How does a small protein hold on to a surface that is part oil and part salt? This site on an archaeal adenylate kinase mixes aromatic and aliphatic side chains with charged ones, and offers the backbone of a strand as well. A binder must cover the nonpolar parts while leaving the polar groups with partners or with water.

Target sequence: MNIILLGAPGAGKGTYATRLSAKYGIPHVSTGQLFREAVAKQTALGKKVKQYLDSGALVPDEIVIGLIRERLNQPDCTKGFILDGFPRTTPQADALESIARTDIVLDFIASEAEIISRLSNRRTCKKCGAIYHLKNIPPARDGVCDKCGGELYQREDESPEVIKKRLAVYASQTAPLEQYYLRKRLLTGIVSWPIEFVDVIIEDCSRAIDAAAARAKS

Starting binder: MKEVKKRIEEILKEVKELDVNITIPYSLERVLERVTDKQLKSVLEEAIAILEKARLYRKMLDEIEREQ

Computed backbone of the complex, before any changes:
């Protein structure tokens, strides 16, 4: 069962991916994780990725596609996978089709207000990178990391005004990809309800995934 | 509170009429069964976002059909 996740930053994809990965026994594959693992292993592609990351440049599509191909061919992906952060463009979607069949695309829908609330309340430890939410996962002491004692800060791109700009950019960039998967009849919208309803969100995902699996058998 | 729930239900009806693939019928009823008065505004905001996305999906589907 090969699943792609779409959704704006702050829509909750990581939380849902963790729960779905455990439920279906398939790995959650994210581009960030692939980059970190490739750099750590010092593969040929990992060395190239490190060069781009160190210079602040975007990683070229052929390198990202190569990492995706290597990862999806591993034994733990034989029953399927959950792919997050790729594809982000229609050329990338075409390249992915040459690697593996896409069975379903889950498009997570969250209000601007909810995304602004989630991201603007996020705090990050300068020292260890631990993530906090002032309302949902607050630090024990204001501005202090529970894990290492480091200073917590708000990223410059997580103010409400900047988040609105990021969401507009996201919407314009993802629209062609949404249309691409609508044309293929693979796209299912999933409402990202408030966090108290995560069990309902996972049930919605499961219904869509199970329906796609039933169609593939017939 | 009754007024907000009525608005949410009207939004669900509009989404269903757009005939797009969003998981509204199962999740909204489940959420409305559990929602507290404190949460109701947030649920309405999500319902509005659903409608906006459903309209976008419908527009895209109409464009796809015109290409064929």
């Amino acid at each position: 069962m090969n699943i792609i996740l779409l959704g704006a930053p702050g829509a909750g994809k990581g939380t849902y991916a963790t729960r779905l990965s455990a439920k279906y026994g398939i790995p959650h594959v994210s581009t960030g994780q692939l980059f970190r693992e490739a750099v750590a292993k010092q593969t040929a592609l990992g060395k190239k990725v490190k060069q781009y990351l160190d210079s602040g440049a975007l990683v070229p599509d052929e390198i990202v596609i190569g990492l995706i191909r290597e990862r999806l061919n591993q034994p733990d992906c034989t029953k399927g996978f959950i792919l997050d952060g790729f594809p982000r463009t229609t050329p990338q979607a075409d390249a992915l089709e040459s690697i593996a069949r896409t069975d379903i695309v889950l498009d997570f829908i969250a209000s601007e207000a909810e995304i602004i609330s989630r991201l603007s309340n996020r705090r990050t430890c300068k020292k260890c990178g631990a993530i906090y939410h002032l309302k949902n996962i607050p630090p024990a002491r204001d501005g202090v990391c529970d894990k290492c004692g480091g200073e917590l800060y708000q990223r410059e791109d997580e103010s409400p005004e900047v988040i609105k700009k990021r969401l507009a950019v996201y919407a314009s960039q993802t629209a062609p990809l949404e249309q691409y998967y609508l044309r293929k009849r693979l796209l299912t919208g999933i409402v990202s309800w408030p966090i108290e309803f995560v069990d309902v969100i996972i049930e919605d995902c499961s219904r869509a995934i199970d329906a796609a699996a039933a169609r593939a058998k017939s | 509170m009754k007024e907000v729930k009525k608005r949410i239900e009207e939004i669900l009806k509009e989404v269903k009429e757009l005939d797009v693939n969003i998981t509204i019928p199962y999740s909204l009823e489940r959420v409305l069964e559990r929602v507290t008065d404190k949460q109701l505004k947030s649920v309405l905001e999500e319902a509005i976002a659903i409608l906006e996305k459903a309209r976008l999906y419908r527009k895209m589907l109409d464009e796809i059909e015109r290409e064929q």

All structures and effects on binding here come from a model's predictions, and none has been measured. Each design is compared with the parent, the best design up to that point. Edited residues belong to the binder, and the residues they touch belong to the target.

Problem: Leu28, in the binder's second helix, rests against the target's Trp193. What does L28F do?

Solution: The edit is predicted to be harmless, and the parent stays. Phe28 only grazes Trp193, so offering a second aromatic ring does not guarantee stacking.

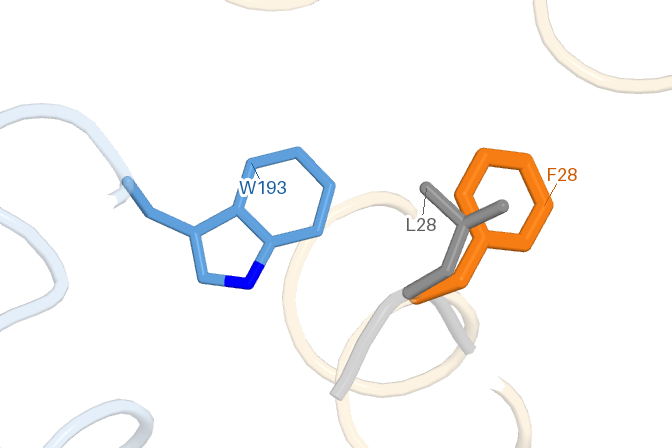
L28F beside the target's Trp193, with the old side chain gray, the new one orange and the target blue. These views use one predicted model apiece and draw its polar contacts as dashes; a bond that most other predictions lack is treated as absent in the text.

Problem: Arg30 lies on Val200 and forms a salt bridge with Glu203, while Glu63 brushes Gln179. What follows from R30W with E63A?

Solution: Predicted affinity holds steady, and neither edit is kept. Trp30 covers Phe197 and Val200, and Ala63 still brushes Gln179. The Glu203 bridge goes, as do the binder's Arg34 contacts with Glu196, Phe197 and Asp199. New nonpolar contact may offset those losses.

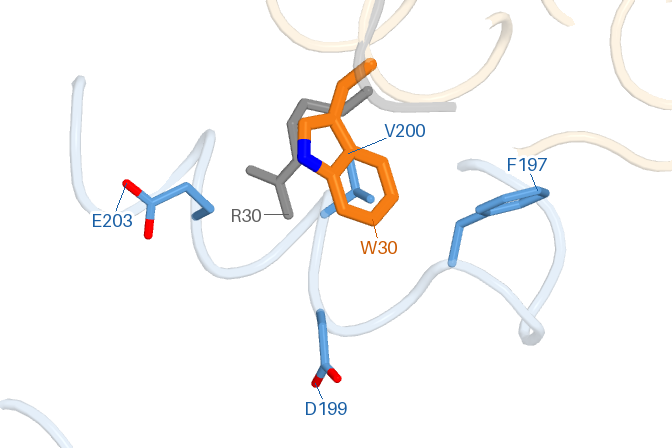
R30W with the target's Phe197, Asp199, Val200 and Glu203.

Problem: Asn21, in a loop, hydrogen-bonds to Thr188 and the backbones of Leu187 and Gly189. Val31, in the second helix, touches Trp193 and Phe197. How do N21D and V31M fare?

Solution: Predicted affinity rises, and this design becomes the parent. Asp21 loses the Leu187 bond but keeps the others, and the longer Met31 adds Val200. The binder's Ser27 lets go of Trp193 and Asp204, while its Leu12 and Pro25 settle on Trp193, with Pro25 also reaching Val200. Fuller burial of this nonpolar patch is a plausible reason, though neither edit is tested alone.

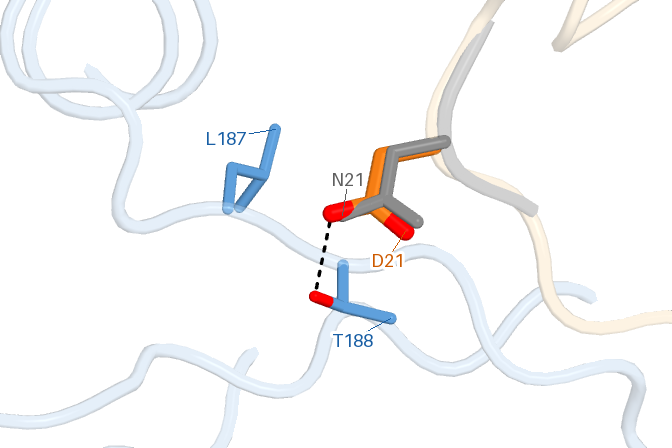
N21D with the target's Leu187 and Thr188.

Problem: In the third helix, Tyr57 hydrogen-bonds to Asp107 and lies across Leu182, Leu187 and Gly189. Ile64 touches Gln179, Leu182 and Arg183. What happens with Y57A and I64V?

Solution: The predicted effect is strongly negative, and the parent stands. Ala57 hardly reaches Leu182, Val64 keeps only Arg183, and the binder's Asp21 loses its hold on Thr188. The smaller side chains probably leave the surface around Leu182 poorly covered, which a new bridge from the binder's Lys53 to Asp107 does not make up for.

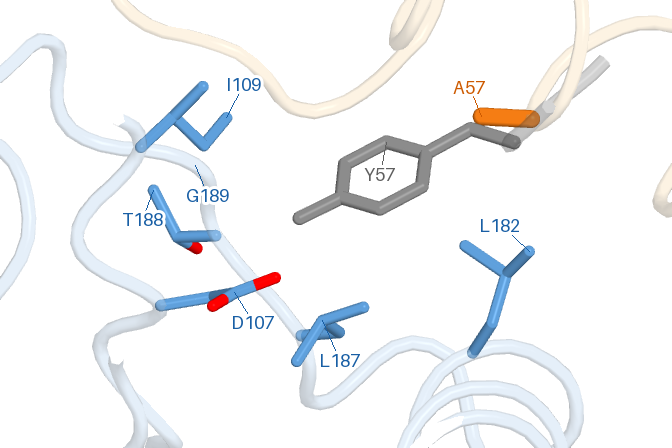
Y57A with the target's Asp107, Ile109, Leu182, Leu187, Thr188 and Gly189.

Problem: Met60, a turn beyond Tyr57, spans Ala175, Glu178, Gln179 and Leu182. What about Y57D together with M60N?

Solution: This design is less likely to bind, by the model, and is dropped. Asp57 just skims Leu182, and Asn60 skims Gln179 and Leu182. Short polar groups are poor covers for a leucine. Both designs that remove Tyr57 suffer, which suggests that it matters, although each carries a second edit.

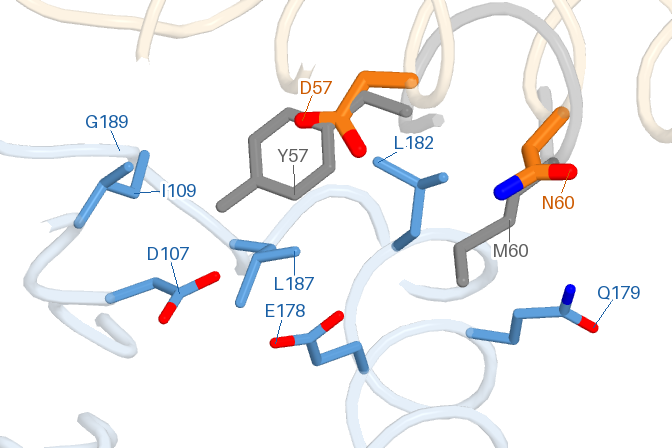
Y57D and M60N with the target's Asp107, Ile109, Glu178, Gln179, Leu182, Leu187 and Gly189.

Problem: Ile50, in the third helix, presses on Val191 and Trp193. What is the effect of I50A?

Solution: Predicted affinity increases, and I50A joins the parent. Ala50 itself makes only faint contact with Ile109 and Val191. However, the binder's Ala47 now meets Trp193, and its Thr23 gains contact with Ile190 and a hydrogen bond to the Gly189 backbone. Isoleucine may have been propping the surfaces apart, so that a methyl group lets its neighbours settle.

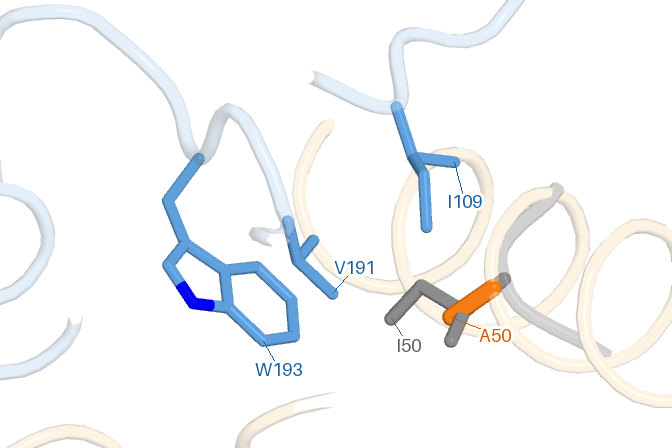
I50A with the target's Ile109, Val191 and Trp193.

Problem: Leu56 scarcely touches Glu178. Does L56K change anything?

Solution: The predicted effect is neutral, so the parent remains. Lys56 only grazes Ala171 and Glu178, although the binder's Lys53 gains a bridge to Asp107. Placing a positive charge near an acid does not ensure that they pair.

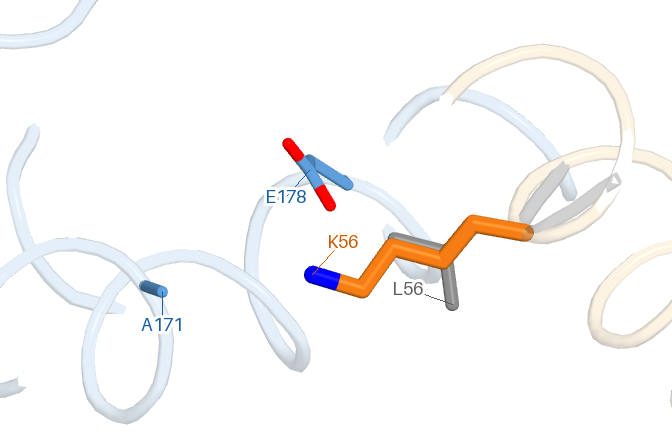
L56K with the target's Ala171 and Glu178.

Problem: Tyr26, in the loop, leans on Arg207, and Glu45 brushes Ser111 and Ala113. What do Y26F and E45N bring?

Solution: Predicted affinity barely moves, and the pair is set aside. Phe26 still leans on Arg207, so the hydroxyl seems dispensable. Asn45 gains a hydrogen bond to Glu114, while the binder's Thr23 loses its two recently gained contacts.

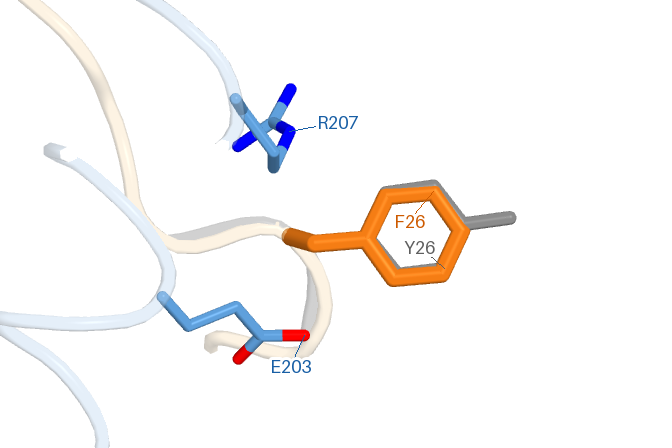
Y26F with the target's Glu203 and Arg207.

Problem: Ala49 sits against Ser111. How does A49T compare?

Solution: It is predicted to be harmless, but is not adopted. Thr49 makes the same contact, so there appears to be room for a slightly larger side chain, with no new partner for its hydroxyl.

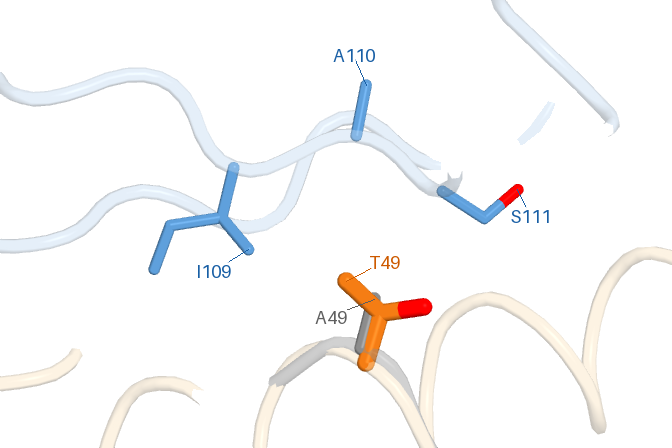
A49T with the target's Ile109, Ala110 and Ser111.

Problem: Arg34 bridges to Asp199, hydrogen-bonds to the Glu196 backbone and lies on Phe197, which Gln39 also touches. What comes of R34V with Q39T?

Solution: The design is about as likely to bind, by the model, and the parent is retained. Val34 keeps only Phe197, while Thr39 shifts to Pro194 and Glu196, hydrogen-bonding to the latter. Either this compensates, or the arginine's polar bonds add little in competition with water.

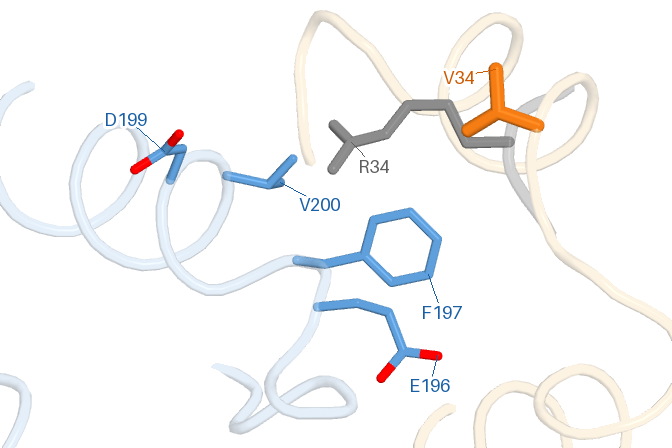
R34V with the target's Glu196, Phe197, Asp199 and Val200.

Problem: Lys53 lies along Ile109 and pairs with Glu178. Near the binder's end, Glu67 pairs with Arg183. What is the result of K53M and E67W?

Solution: Predicted affinity falls sharply, and both edits are discarded. Neither new residue keeps a stable contact with the target, and the binder's Thr23 loses some of its hold on the strand. Methionine mimics lysine's hydrocarbon stem but lacks its charge. Losing the two salt bridges may explain the fall, though the bulky tryptophan could also contribute.

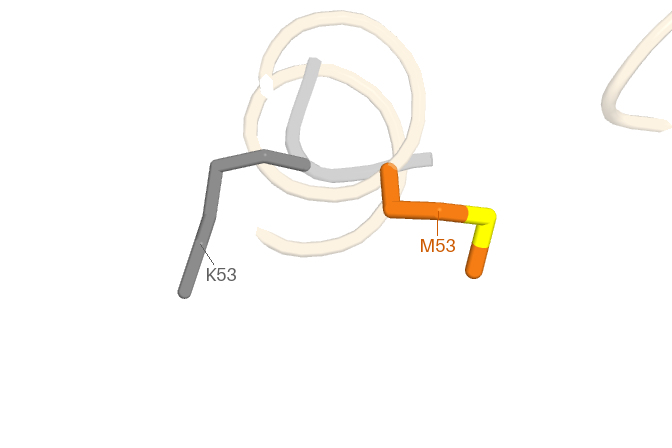
K53M, with the old binder superimposed on the new pose and no target residue near enough to draw.

Problem: Glu45 lightly touches Ser111 and Ala113, and Ala47 sits on Trp193. Where do E45K and A47R lead?

Solution: The pair is predicted to be harmful and is not kept. Lys45 remains marginal, while Arg47 touches Val191 and Trp193 and hydrogen-bonds to the Ser192 backbone. Meanwhile the binder's Leu12 leaves Trp193, and its Ile24 and Arg34 lose hydrogen bonds to Arg207 and Glu196. A long, charged side chain may crowd this nonpolar patch, but the lysine cannot be ruled out.

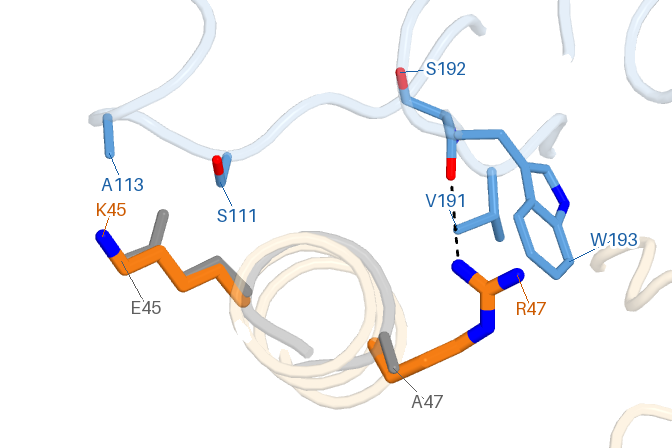
A47R and E45K with the target's Ser111, Ala113, Val191, Ser192 and Trp193.

Problem: Ile22, in the loop, touches Ile109 and Gly189. What does I22V do?

Solution: Predicted affinity is essentially unchanged, as is the parent. Val22 gives up Gly189, and the binder's Ile24 loses its backbone bond to Arg207. A branched nonpolar side chain still covers Ile109, which seems to suffice.

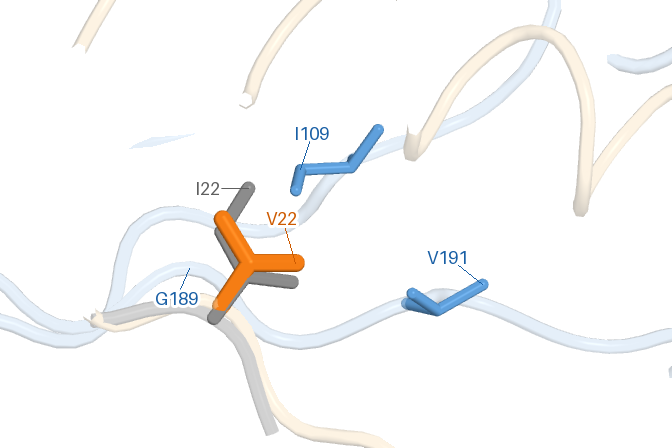
I22V with the target's Ile109, Gly189 and Val191.

Problem: Val35 touches Phe197. Glu46 hydrogen-bonds to Ser111 through both that residue's side chain and its backbone, and touches Ala110, Trp193 and the like-charged Glu114. How do V35A and E46D perform?

Solution: The predicted effect is negligible, and the parent carries on. Ala35 still reaches Phe197. Asp46 keeps Trp193 and both Ser111 bonds while withdrawing from Ala110 and Glu114. Reduced repulsion may balance lost contacts, including that of the binder's Ala47 with Trp193.

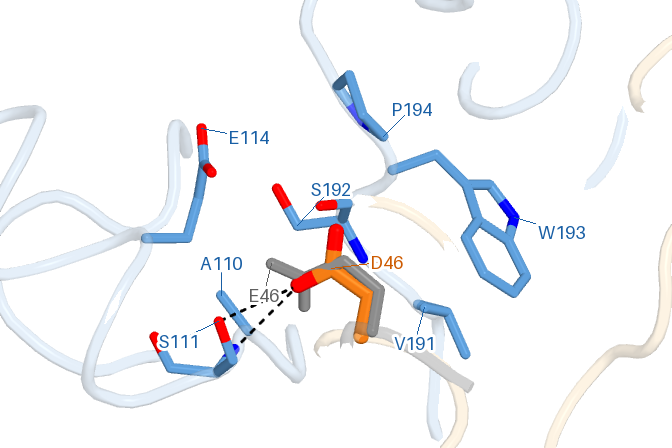
E46D with the target's Ala110, Ser111, Glu114, Val191, Ser192, Trp193 and Pro194.

Problem: Glu45 sits at the fringe, by Ser111 and Ala113. What about E45D alone?

Solution: The model predicts a harmless change, which is not carried forward. Asp45 has the same charge and the same glancing contacts, so length seems unimportant here.

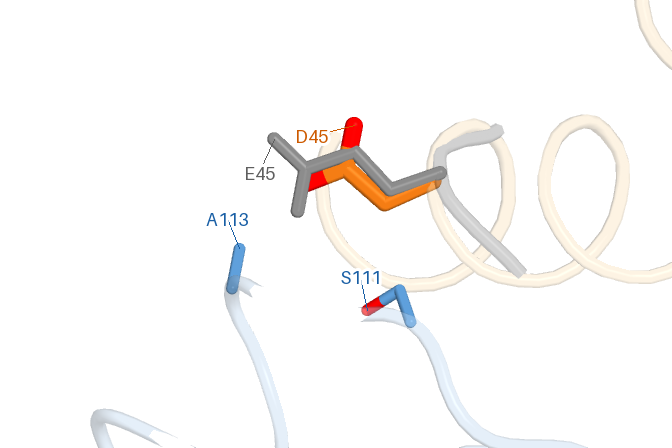
E45D with the target's Ser111 and Ala113.

Problem: Ile24 hydrogen-bonds to Arg207 through its own backbone, and Glu63 brushes Gln179. What follows from I24T and E63K?

Solution: Predicted affinity stays level, and the parent stays too. Thr24 preserves the bond, which needs no particular side chain. Lys63 hardly meets the target, probably why reversing its charge is tolerated.

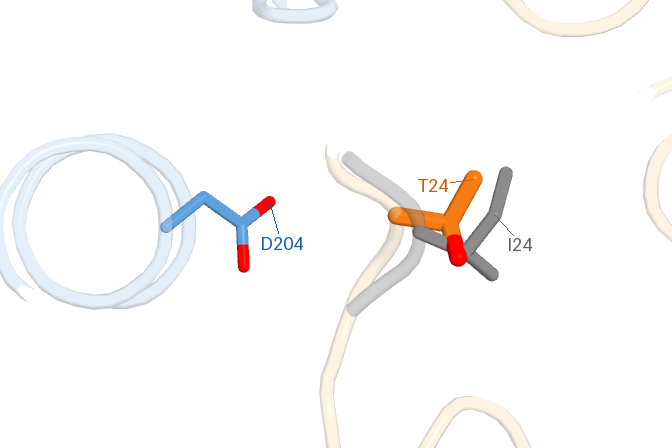
I24T with the target's Asp204.

Problem: Glu67 forms a salt bridge with Arg183. What happens with E67A by itself?

Solution: The edit is predicted to be harmless, leaving the parent in place. Ala67 has no lasting contact, so the bridge appears expendable. The earlier fall with K53M and E67W therefore more likely reflects the loss of Lys53, the added tryptophan, or the combination.

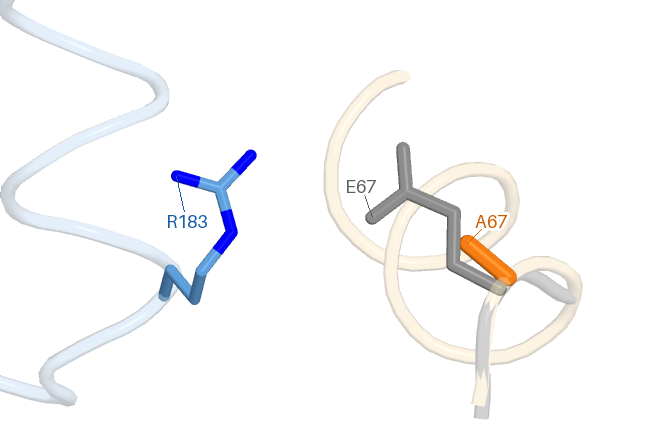
E67A with the target's Arg183.

Problem: Val43 touches Trp193 and Pro194, and Lys53 touches Ile109 and pairs with Glu178. How does V43T with K53R fare?

Solution: Predicted affinity neither rises nor falls appreciably, so the parent is kept. Thr43 holds Trp193 but loses Pro194. Arg53 still lies on Ile109 and bridges to both Asp107 and Glu178. This fits a preference for a long, positive side chain here, although the extra bridge brings the design no net gain.

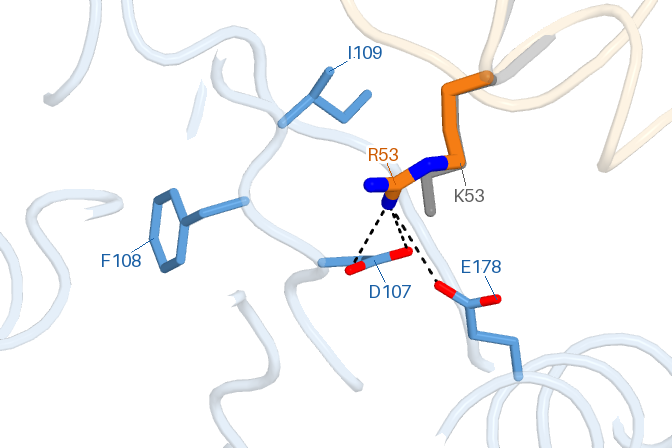
K53R with the target's Asp107, Phe108, Ile109 and Glu178.

The best design overall carries N21D, V31M and I50A. It is predicted to bind far better than the starting binder, and the model is confident about its interface.

Final binder: MKEVKKRIEEILKEVKELDVDITIPYSLERMLERVTDKQLKSVLEEAIAALEKARLYRKMLDEIEREQ

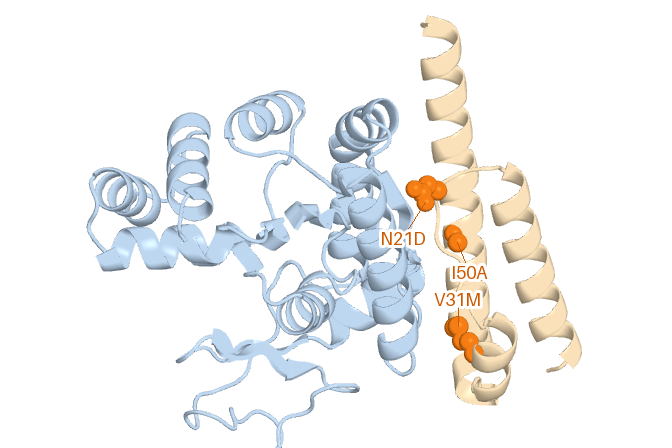
The final complex, with the target pale blue, the binder pale orange and side chains that differ from the start as orange spheres.

What, then, does this target want? The predictions favor nonpolar cover over its Trp193, Phe197 and Val200, supplied by the binder's Leu12, Pro25, Met31 and Val43, with small side chains at binder positions 50 and probably 47. They favor large side chains over the target's Leu182, as in the binder's Tyr57, Met60 and Ile64, with the tyrosine also bonding to Asp107. Between these patches, the favored designs pair binder residues 21 to 23 with the target's strand at Gly189, put an acid at binder position 46 against Ser111, and lay lysine or arginine at 53 across Ile109 toward Glu178.

The changes to avoid, judging from paired edits, are shrinking the cover on Leu182, removing the charge at 53 while adding bulk at 67, and placing arginine at 47 alongside lysine at 45. The outer salt bridges from binder positions 30, 34 and 67 appear negotiable, so the predictions favor attending to close fit before adding charge pairs.